Side-chain replacements in an antibody Fv against a Turicibacter sanguinis protein

The target is a carboxymuconolactone decarboxylase family protein from Turicibacter sanguinis.

Target sequence: MSEFYKSGPAETKHINYWLATNYFGDYYTRRVLDLKQREMLTFCFLAALGDCEPQLTSHAVANMRIGNDKLFLIDIVSACLPFIGYPRSLNAIRCIQQASK

Starting Fv, numbered sequentially along each chain: VH: EVQLQQSGPELVKPGASVKISCKASGYTFTDHFMNWVKQSPEKSLEWIGEMYPENGHTTYNQNFKAKATLTVDQSSSTAYMQLKSLTSEDSAVYYCARGPYVGDDEPDFYMDVWGTGTTVTVSS VL: DIQMTQSPASLSASVGATVTITCRTSENIYDKLAWYQQRQGKSPQLLVYAASNLADGVPSRFSGSGSGTQYSLKINSLQSEDVARYYCQHSYLLSLTFGGGTQLEIK

All structures and binding effects described here are model predictions, and experiments might show something different.

The first variant, heavy H57K in CDR-H2, ranks about level with the starting design. Histidine donates a hydrogen bond to the backbone of target M64 and lies against R65, I66 and G67. Lysine keeps only the contacts with I66 and G67, while heavy E50 and light L94 gain packing against target R65, which may compensate. The starting design remains the best so far.

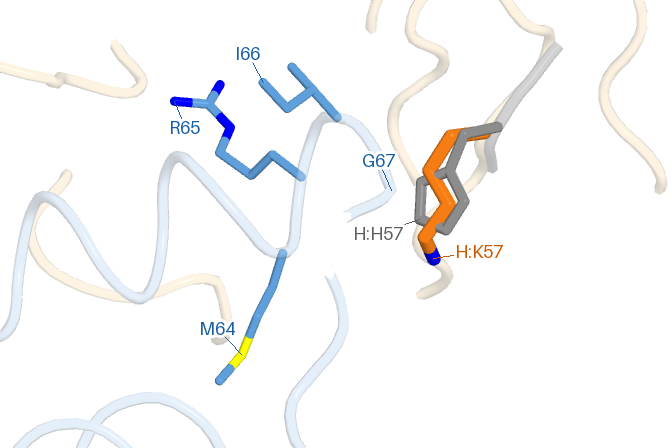
Heavy H57K beside target M64, R65, I66 and G67, with the old side chain in gray, the new one in orange and the target residues in blue. Throughout, dashed lines are the polar contacts of just the one model drawn; the text follows the consensus of the predictions, so the two can differ.

Combining heavy E50Y in CDR-H2 with light L94F in CDR-L3 gives a variant that scores below the starting design. Tyrosine still touches target R65 but cannot form the glutamate's salt bridge. Phenylalanine meets target M64 and R65, whereas leucine met V61. Either the lost charge pair or the added aromatic bulk around R65 could be responsible, and neither replacement is kept.

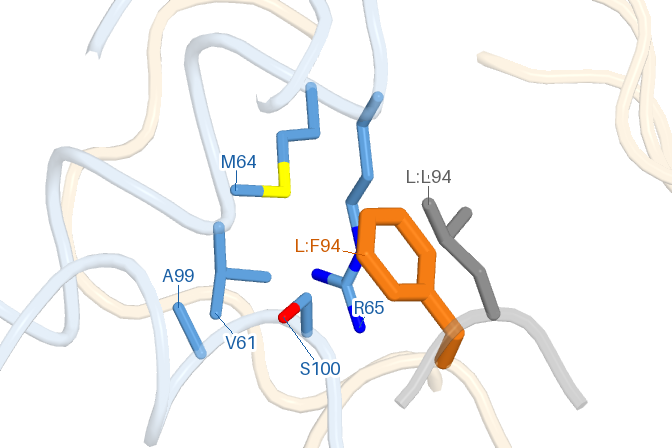
Light L94F with target V61, M64, R65, A99 and S100.

Heavy G103S, in CDR-H3, leaves the ranking essentially unchanged. Glycine only grazes target L35 and R38, and serine is similarly distant from L35 and E39. Nearby, heavy D104 gains contact with target E39, while heavy Y101 and D105 lose hydrogen bonds to target R30 and H59. The loop seems to accommodate a small side chain without profiting from it, so glycine stays.

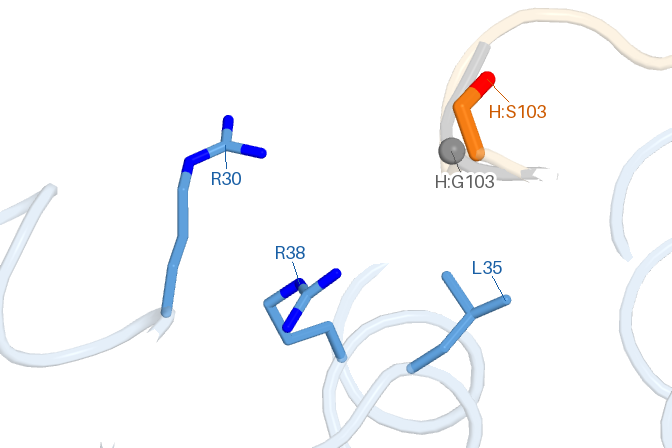
Heavy G103S near target R30, L35 and R38.

With heavy Y52V in CDR-H2 and heavy F109Q in CDR-H3, the design again ranks about the same. Valine retains the tyrosine's contact with target I66 but does not reach L35. Glutamine stays against target R65 and gives up the phenylalanine's contact with V61. These two rings appear dispensable at this stage, although opposing effects could be hidden within the pair. Neither replacement is carried forward.

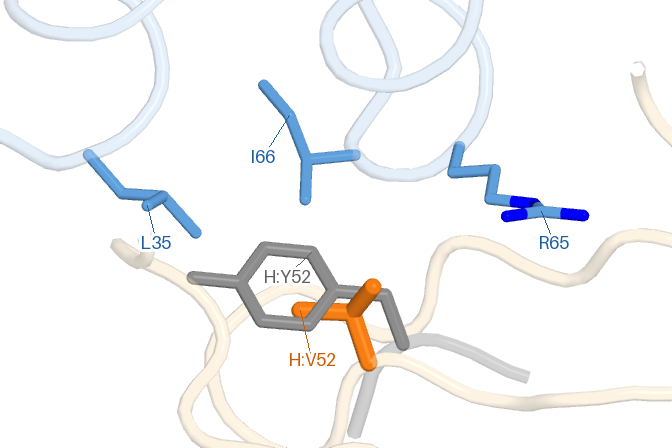
Heavy Y52V with target L35, R65 and I66.

Heavy F33L, in CDR-H1, is predicted to bind more tightly than the starting design. Phenylalanine touches target R65 and I66, and leucine touches only R65. The gains lie elsewhere: heavy E50 adds packing against target R65, heavy F109 reaches target A62, and light E27 forms a hydrogen bond to target Q98. A smaller hydrophobic side chain may let the surrounding loops settle more favorably, despite the loss of a backbone hydrogen bond from heavy D108 to target R65. This variant becomes the best design so far.

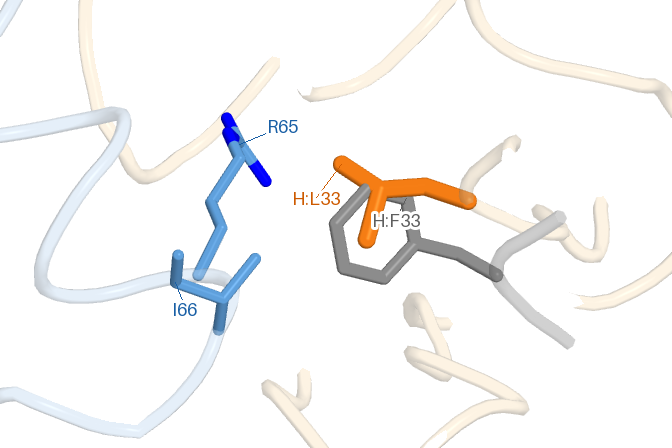
Heavy F33L beside target R65 and I66.

On this new background, light L94W is expected to reduce affinity. Light L94 now nestles against target V61, M64 and R65, and its backbone forms hydrogen bonds with R65 and the backbone of A99. Tryptophan keeps the packing, extends it to target K101 and still bonds to the A99 backbone, but the bond to R65 and the backbone-to-backbone pairing are gone. Light E27 also loses its hydrogen bond to target Q98 and its salt bridge with K101. The large ring probably disturbs this polar network, and leucine is retained.

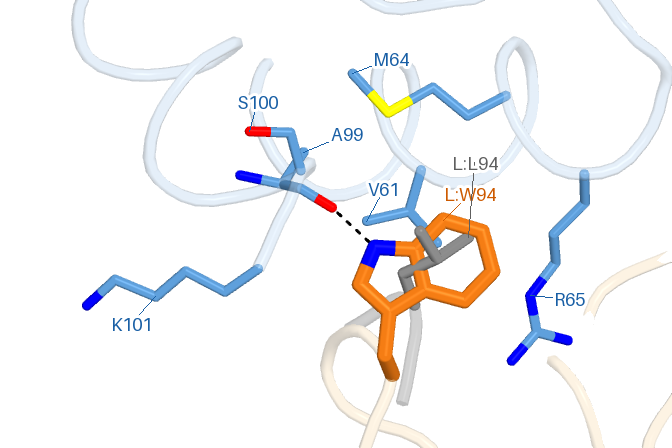
Light L94W among target V61, M64, R65, A99, S100 and K101.

The CDR-H3 replacement heavy P107Q ranks lower than the best design so far. Proline rests on target S58, H59 and A62, along one face of a helix. Glutamine adds a hydrogen bond to H59 but leaves A62, and the backbone of heavy D105 loses its own bond to H59. Proline restricts backbone motion as well as offering a compact nonpolar surface, and a flexible polar side chain apparently cannot make up for that. The replacement is discarded.

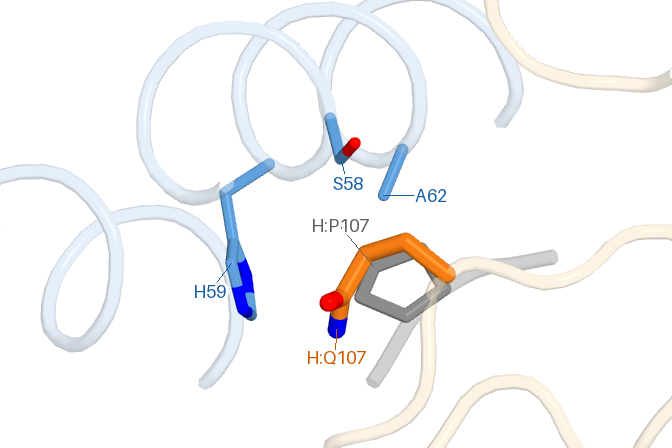
Heavy P107Q against target S58, H59 and A62.

Heavy G103K is predicted to be harmful. Glycine makes only a glancing approach to target L35, and lysine does little more with L35 and R38, so the contacts offer no clear explanation. Since serine was tolerated earlier, the length of lysine or its positive charge near target R38 is a likelier cause than the loss of glycine itself. Glycine is kept.

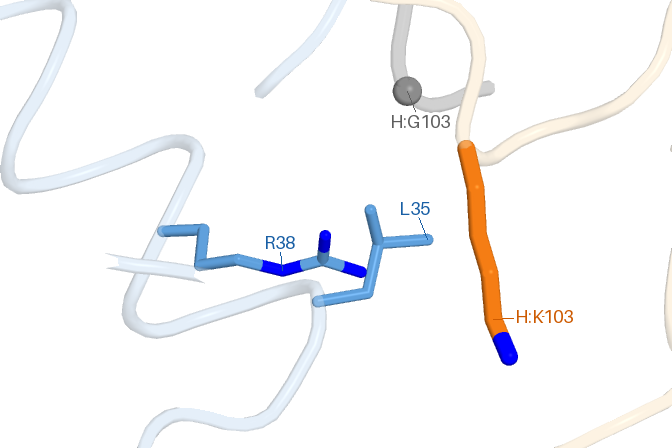
Heavy G103K near target L35 and R38.

Light L94I scores above the best design so far. Isoleucine gives up the leucine's contact with target V61, keeps M64 and R65, and gains A99 and S100. The backbone hydrogen bonds with R65 and A99 survive, and the backbones of light I94 and S95 now both pair with that of target K101. Isoleucine is the same size as leucine but branches nearer the main chain, which favors an extended conformation and may align CDR-L3 with the end of the target chain. The design with heavy F33L and light L94I becomes the best so far.

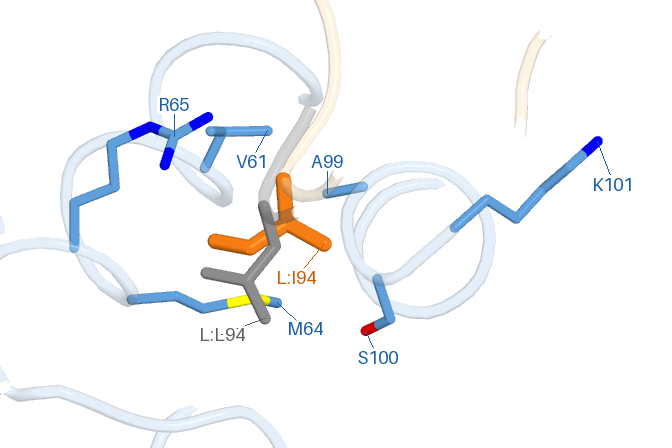
Light L94I with target V61, M64, R65, A99, S100 and K101.

Together, heavy V102I in CDR-H3 and light L93F in CDR-L3 are predicted to be harmless but bring no gain. Isoleucine touches target L35 just as valine does. Phenylalanine preserves the leucine's backbone hydrogen bond to target R65 and its contacts with Q98 and K101, but not with A99. The larger side chains reach no new partners, which fits the unchanged ranking, and neither is adopted.

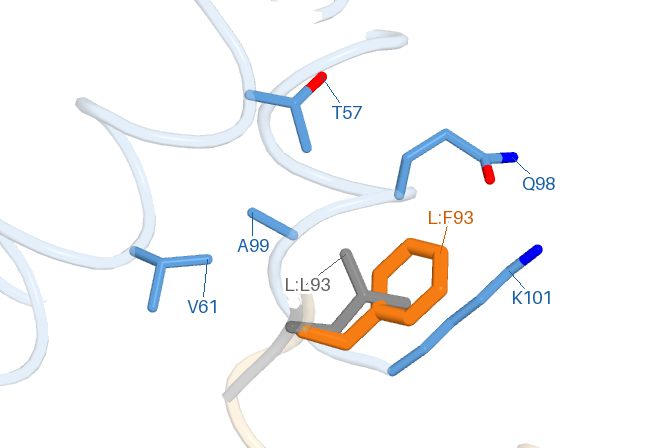
Light L93F with target T57, V61, Q98, A99 and K101.

The variant carrying heavy E50S and heavy G99N is expected to enhance affinity. Serine replaces the glutamate's packing and salt bridge at target R65 with a hydrogen bond. Position 99, in CDR-H3, has no persistent contact with the target as either glycine or asparagine, though it could influence the loop's shape. In that loop, heavy Y101 gains packing and a hydrogen bond with target E39, while V102 leaves target L35 and D105 loses its bond to target H59. The gain cannot be assigned to either replacement alone, but the salt bridge is evidently not essential. Both enter the best design so far.

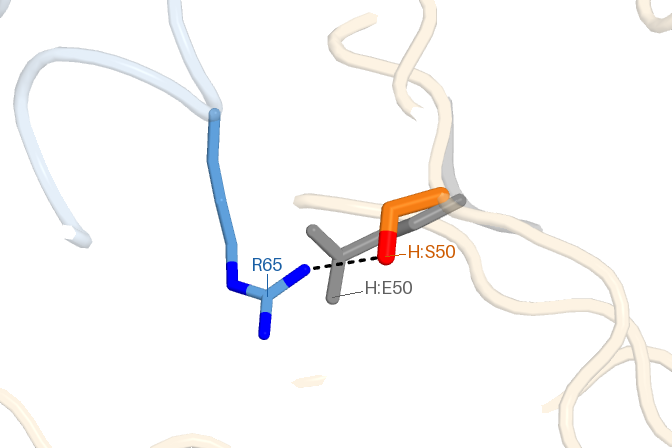
Heavy E50S beside target R65.

Light S95P, in CDR-L3, is predicted to bind more weakly. Serine pairs through its backbone with target K101, whereas proline, which has no amide hydrogen to donate, only brushes that residue. Light L93 and I94 also lose their backbone hydrogen bonds to target R65, suggesting that the disturbance spreads along the loop. New hydrogen bonds from heavy N35 to target R65 and from light K32 to target S58 do not appear to compensate. Serine remains.

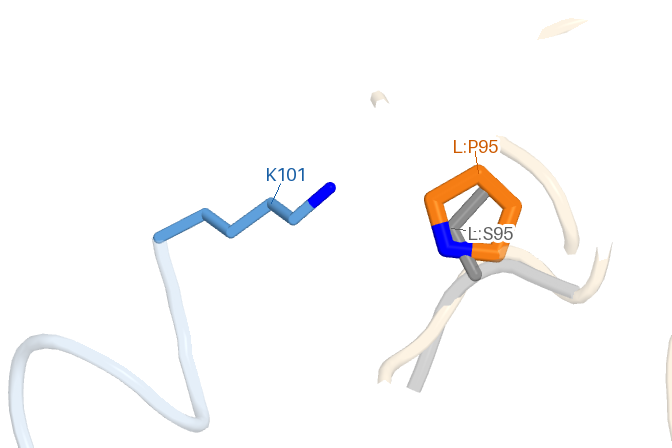
Light S95P near target K101, with the previous binder superimposed on the new pose.

Heavy P107L scores below the best design so far. Leucine covers the same target residues as proline, S58, H59 and A62, yet heavy Y101 loses its hydrogen bond and packing with target E39, and heavy Y52 leaves target L35. With both a polar and a nonpolar replacement ranking lower, proline's particular contribution is probably to hold CDR-H3 in shape. It stays in place.

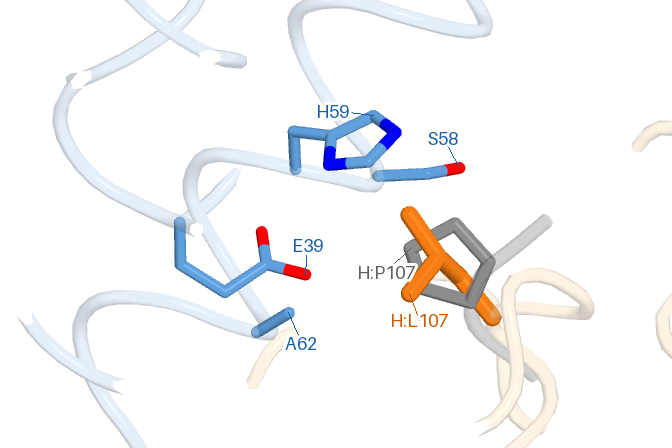
Heavy P107L with target E39, S58, H59 and A62.

Light L93M ranks lower too. Methionine reproduces the leucine's backbone hydrogen bond to target R65 and its contacts with Q98 and K101, but neighboring light I94 no longer pairs with the K101 backbone. Phenylalanine was tolerated here as part of a pair, so the flexibility of methionine, more than its size, may be what loosens the loop. Leucine is retained.

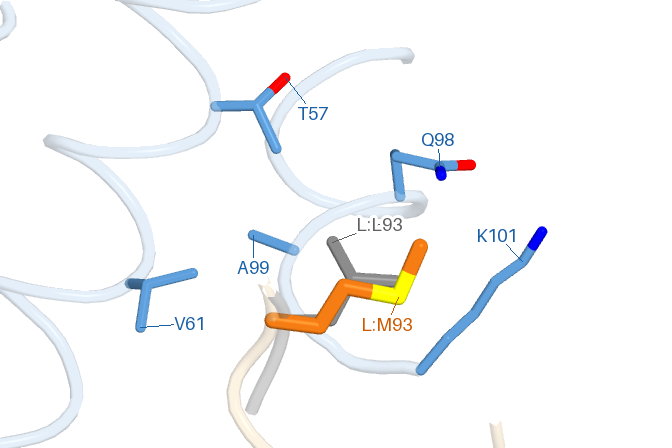
Light L93M with target T57, V61, Q98, A99 and K101.

Pairing heavy H57R with light Y30R in CDR-L1 is expected to reduce affinity. Like lysine before it, arginine at heavy 57 keeps target I66 and G67 but loses the R65 contact and the hydrogen bond to the M64 backbone. At light 30, arginine touches target P54 as tyrosine does, though without an aromatic face to set against the proline ring. Heavy E54 also comes close to the like-charged target D34. The same losses at heavy 57 were tolerated with lysine, so they may not explain the decline by themselves. Both replacements are dropped.

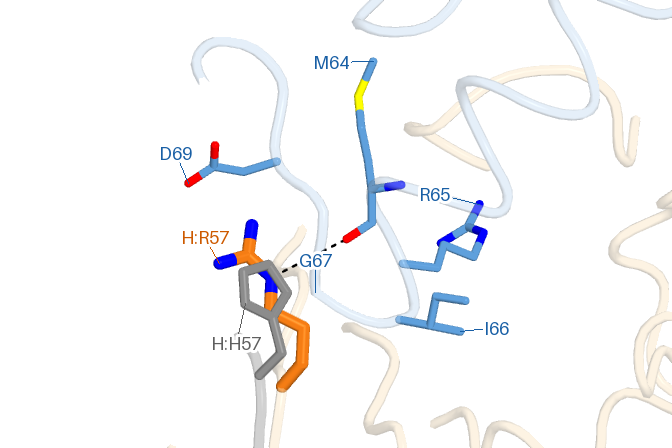
Heavy H57R with target M64, R65, I66, G67 and D69.

Light E27D, in CDR-L1, scores about the same as the best design so far. Glutamate forms a hydrogen bond to target Q98 and a salt bridge with K101, while the shorter aspartate makes neither and just skims Q98. These interactions may be worth little, as is common for polar pairs that compete with water. Glutamate is kept.

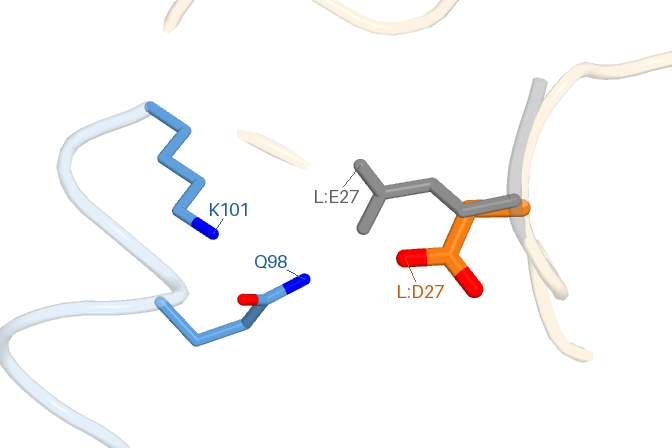
Light E27D near target Q98 and K101.

The best design overall carries heavy F33L, E50S and G99N together with light L94I. It ranks far higher than the starting design, and its interface is predicted with confidence.

Final sequence: VH: EVQLQQSGPELVKPGASVKISCKASGYTFTDHLMNWVKQSPEKSLEWIGSMYPENGHTTYNQNFKAKATLTVDQSSSTAYMQLKSLTSEDSAVYYCARNPYVGDDEPDFYMDVWGTGTTVTVSS VL: DIQMTQSPASLSASVGATVTITCRTSENIYDKLAWYQQRQGKSPQLLVYAASNLADGVPSRFSGSGSGTQYSLKINSLQSEDVARYYCQHSYLISLTFGGGTQLEIK

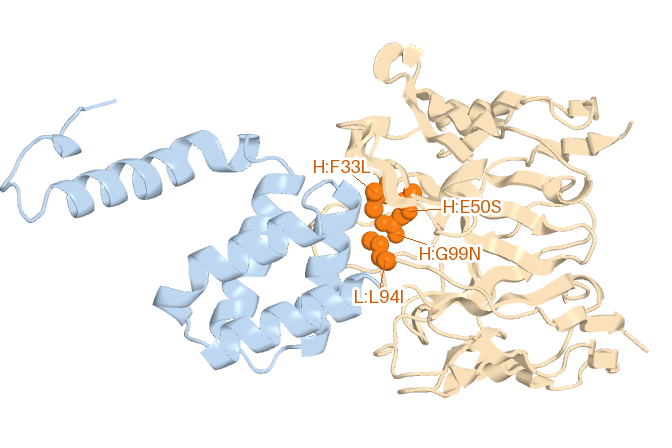
The final complex, with the target in pale blue, the binder in pale orange and the side chains that differ from the start as orange spheres.

The predictions favor a binder that surrounds target R65, using heavy L33, H57 and F109 and light I94 for packing, and heavy S50 and the CDR-L3 backbone for hydrogen bonds. Leucine is preferred to phenylalanine at heavy 33. A small polar residue serves at heavy 50, at least alongside heavy N99, so an opposing charge is not required. Heavy Y52 and N55 engage neighboring target I66, and heavy Y101 bonds to target E39.

The models also favor backbone pairing of CDR-L3 with target A99 and K101, supported by leucine at light 93, the branched isoleucine at 94 and a residue at 95 that retains its amide hydrogen. On the helix bearing target S58, H59 and A62, they prefer proline at heavy 107, with glycine or serine acceptable at heavy 103.

The replacements to avoid on these predictions are tryptophan at light 94, proline at light 95, methionine at light 93, lysine at heavy 103, and glutamine or leucine at heavy 107. Heavy E50Y with light L94F, and heavy H57R with light Y30R, are disfavored as pairs. Across these variants, added bulk brings no predicted gain, and side chains that preserve loop shape and backbone hydrogen bonds appear to suit this target best.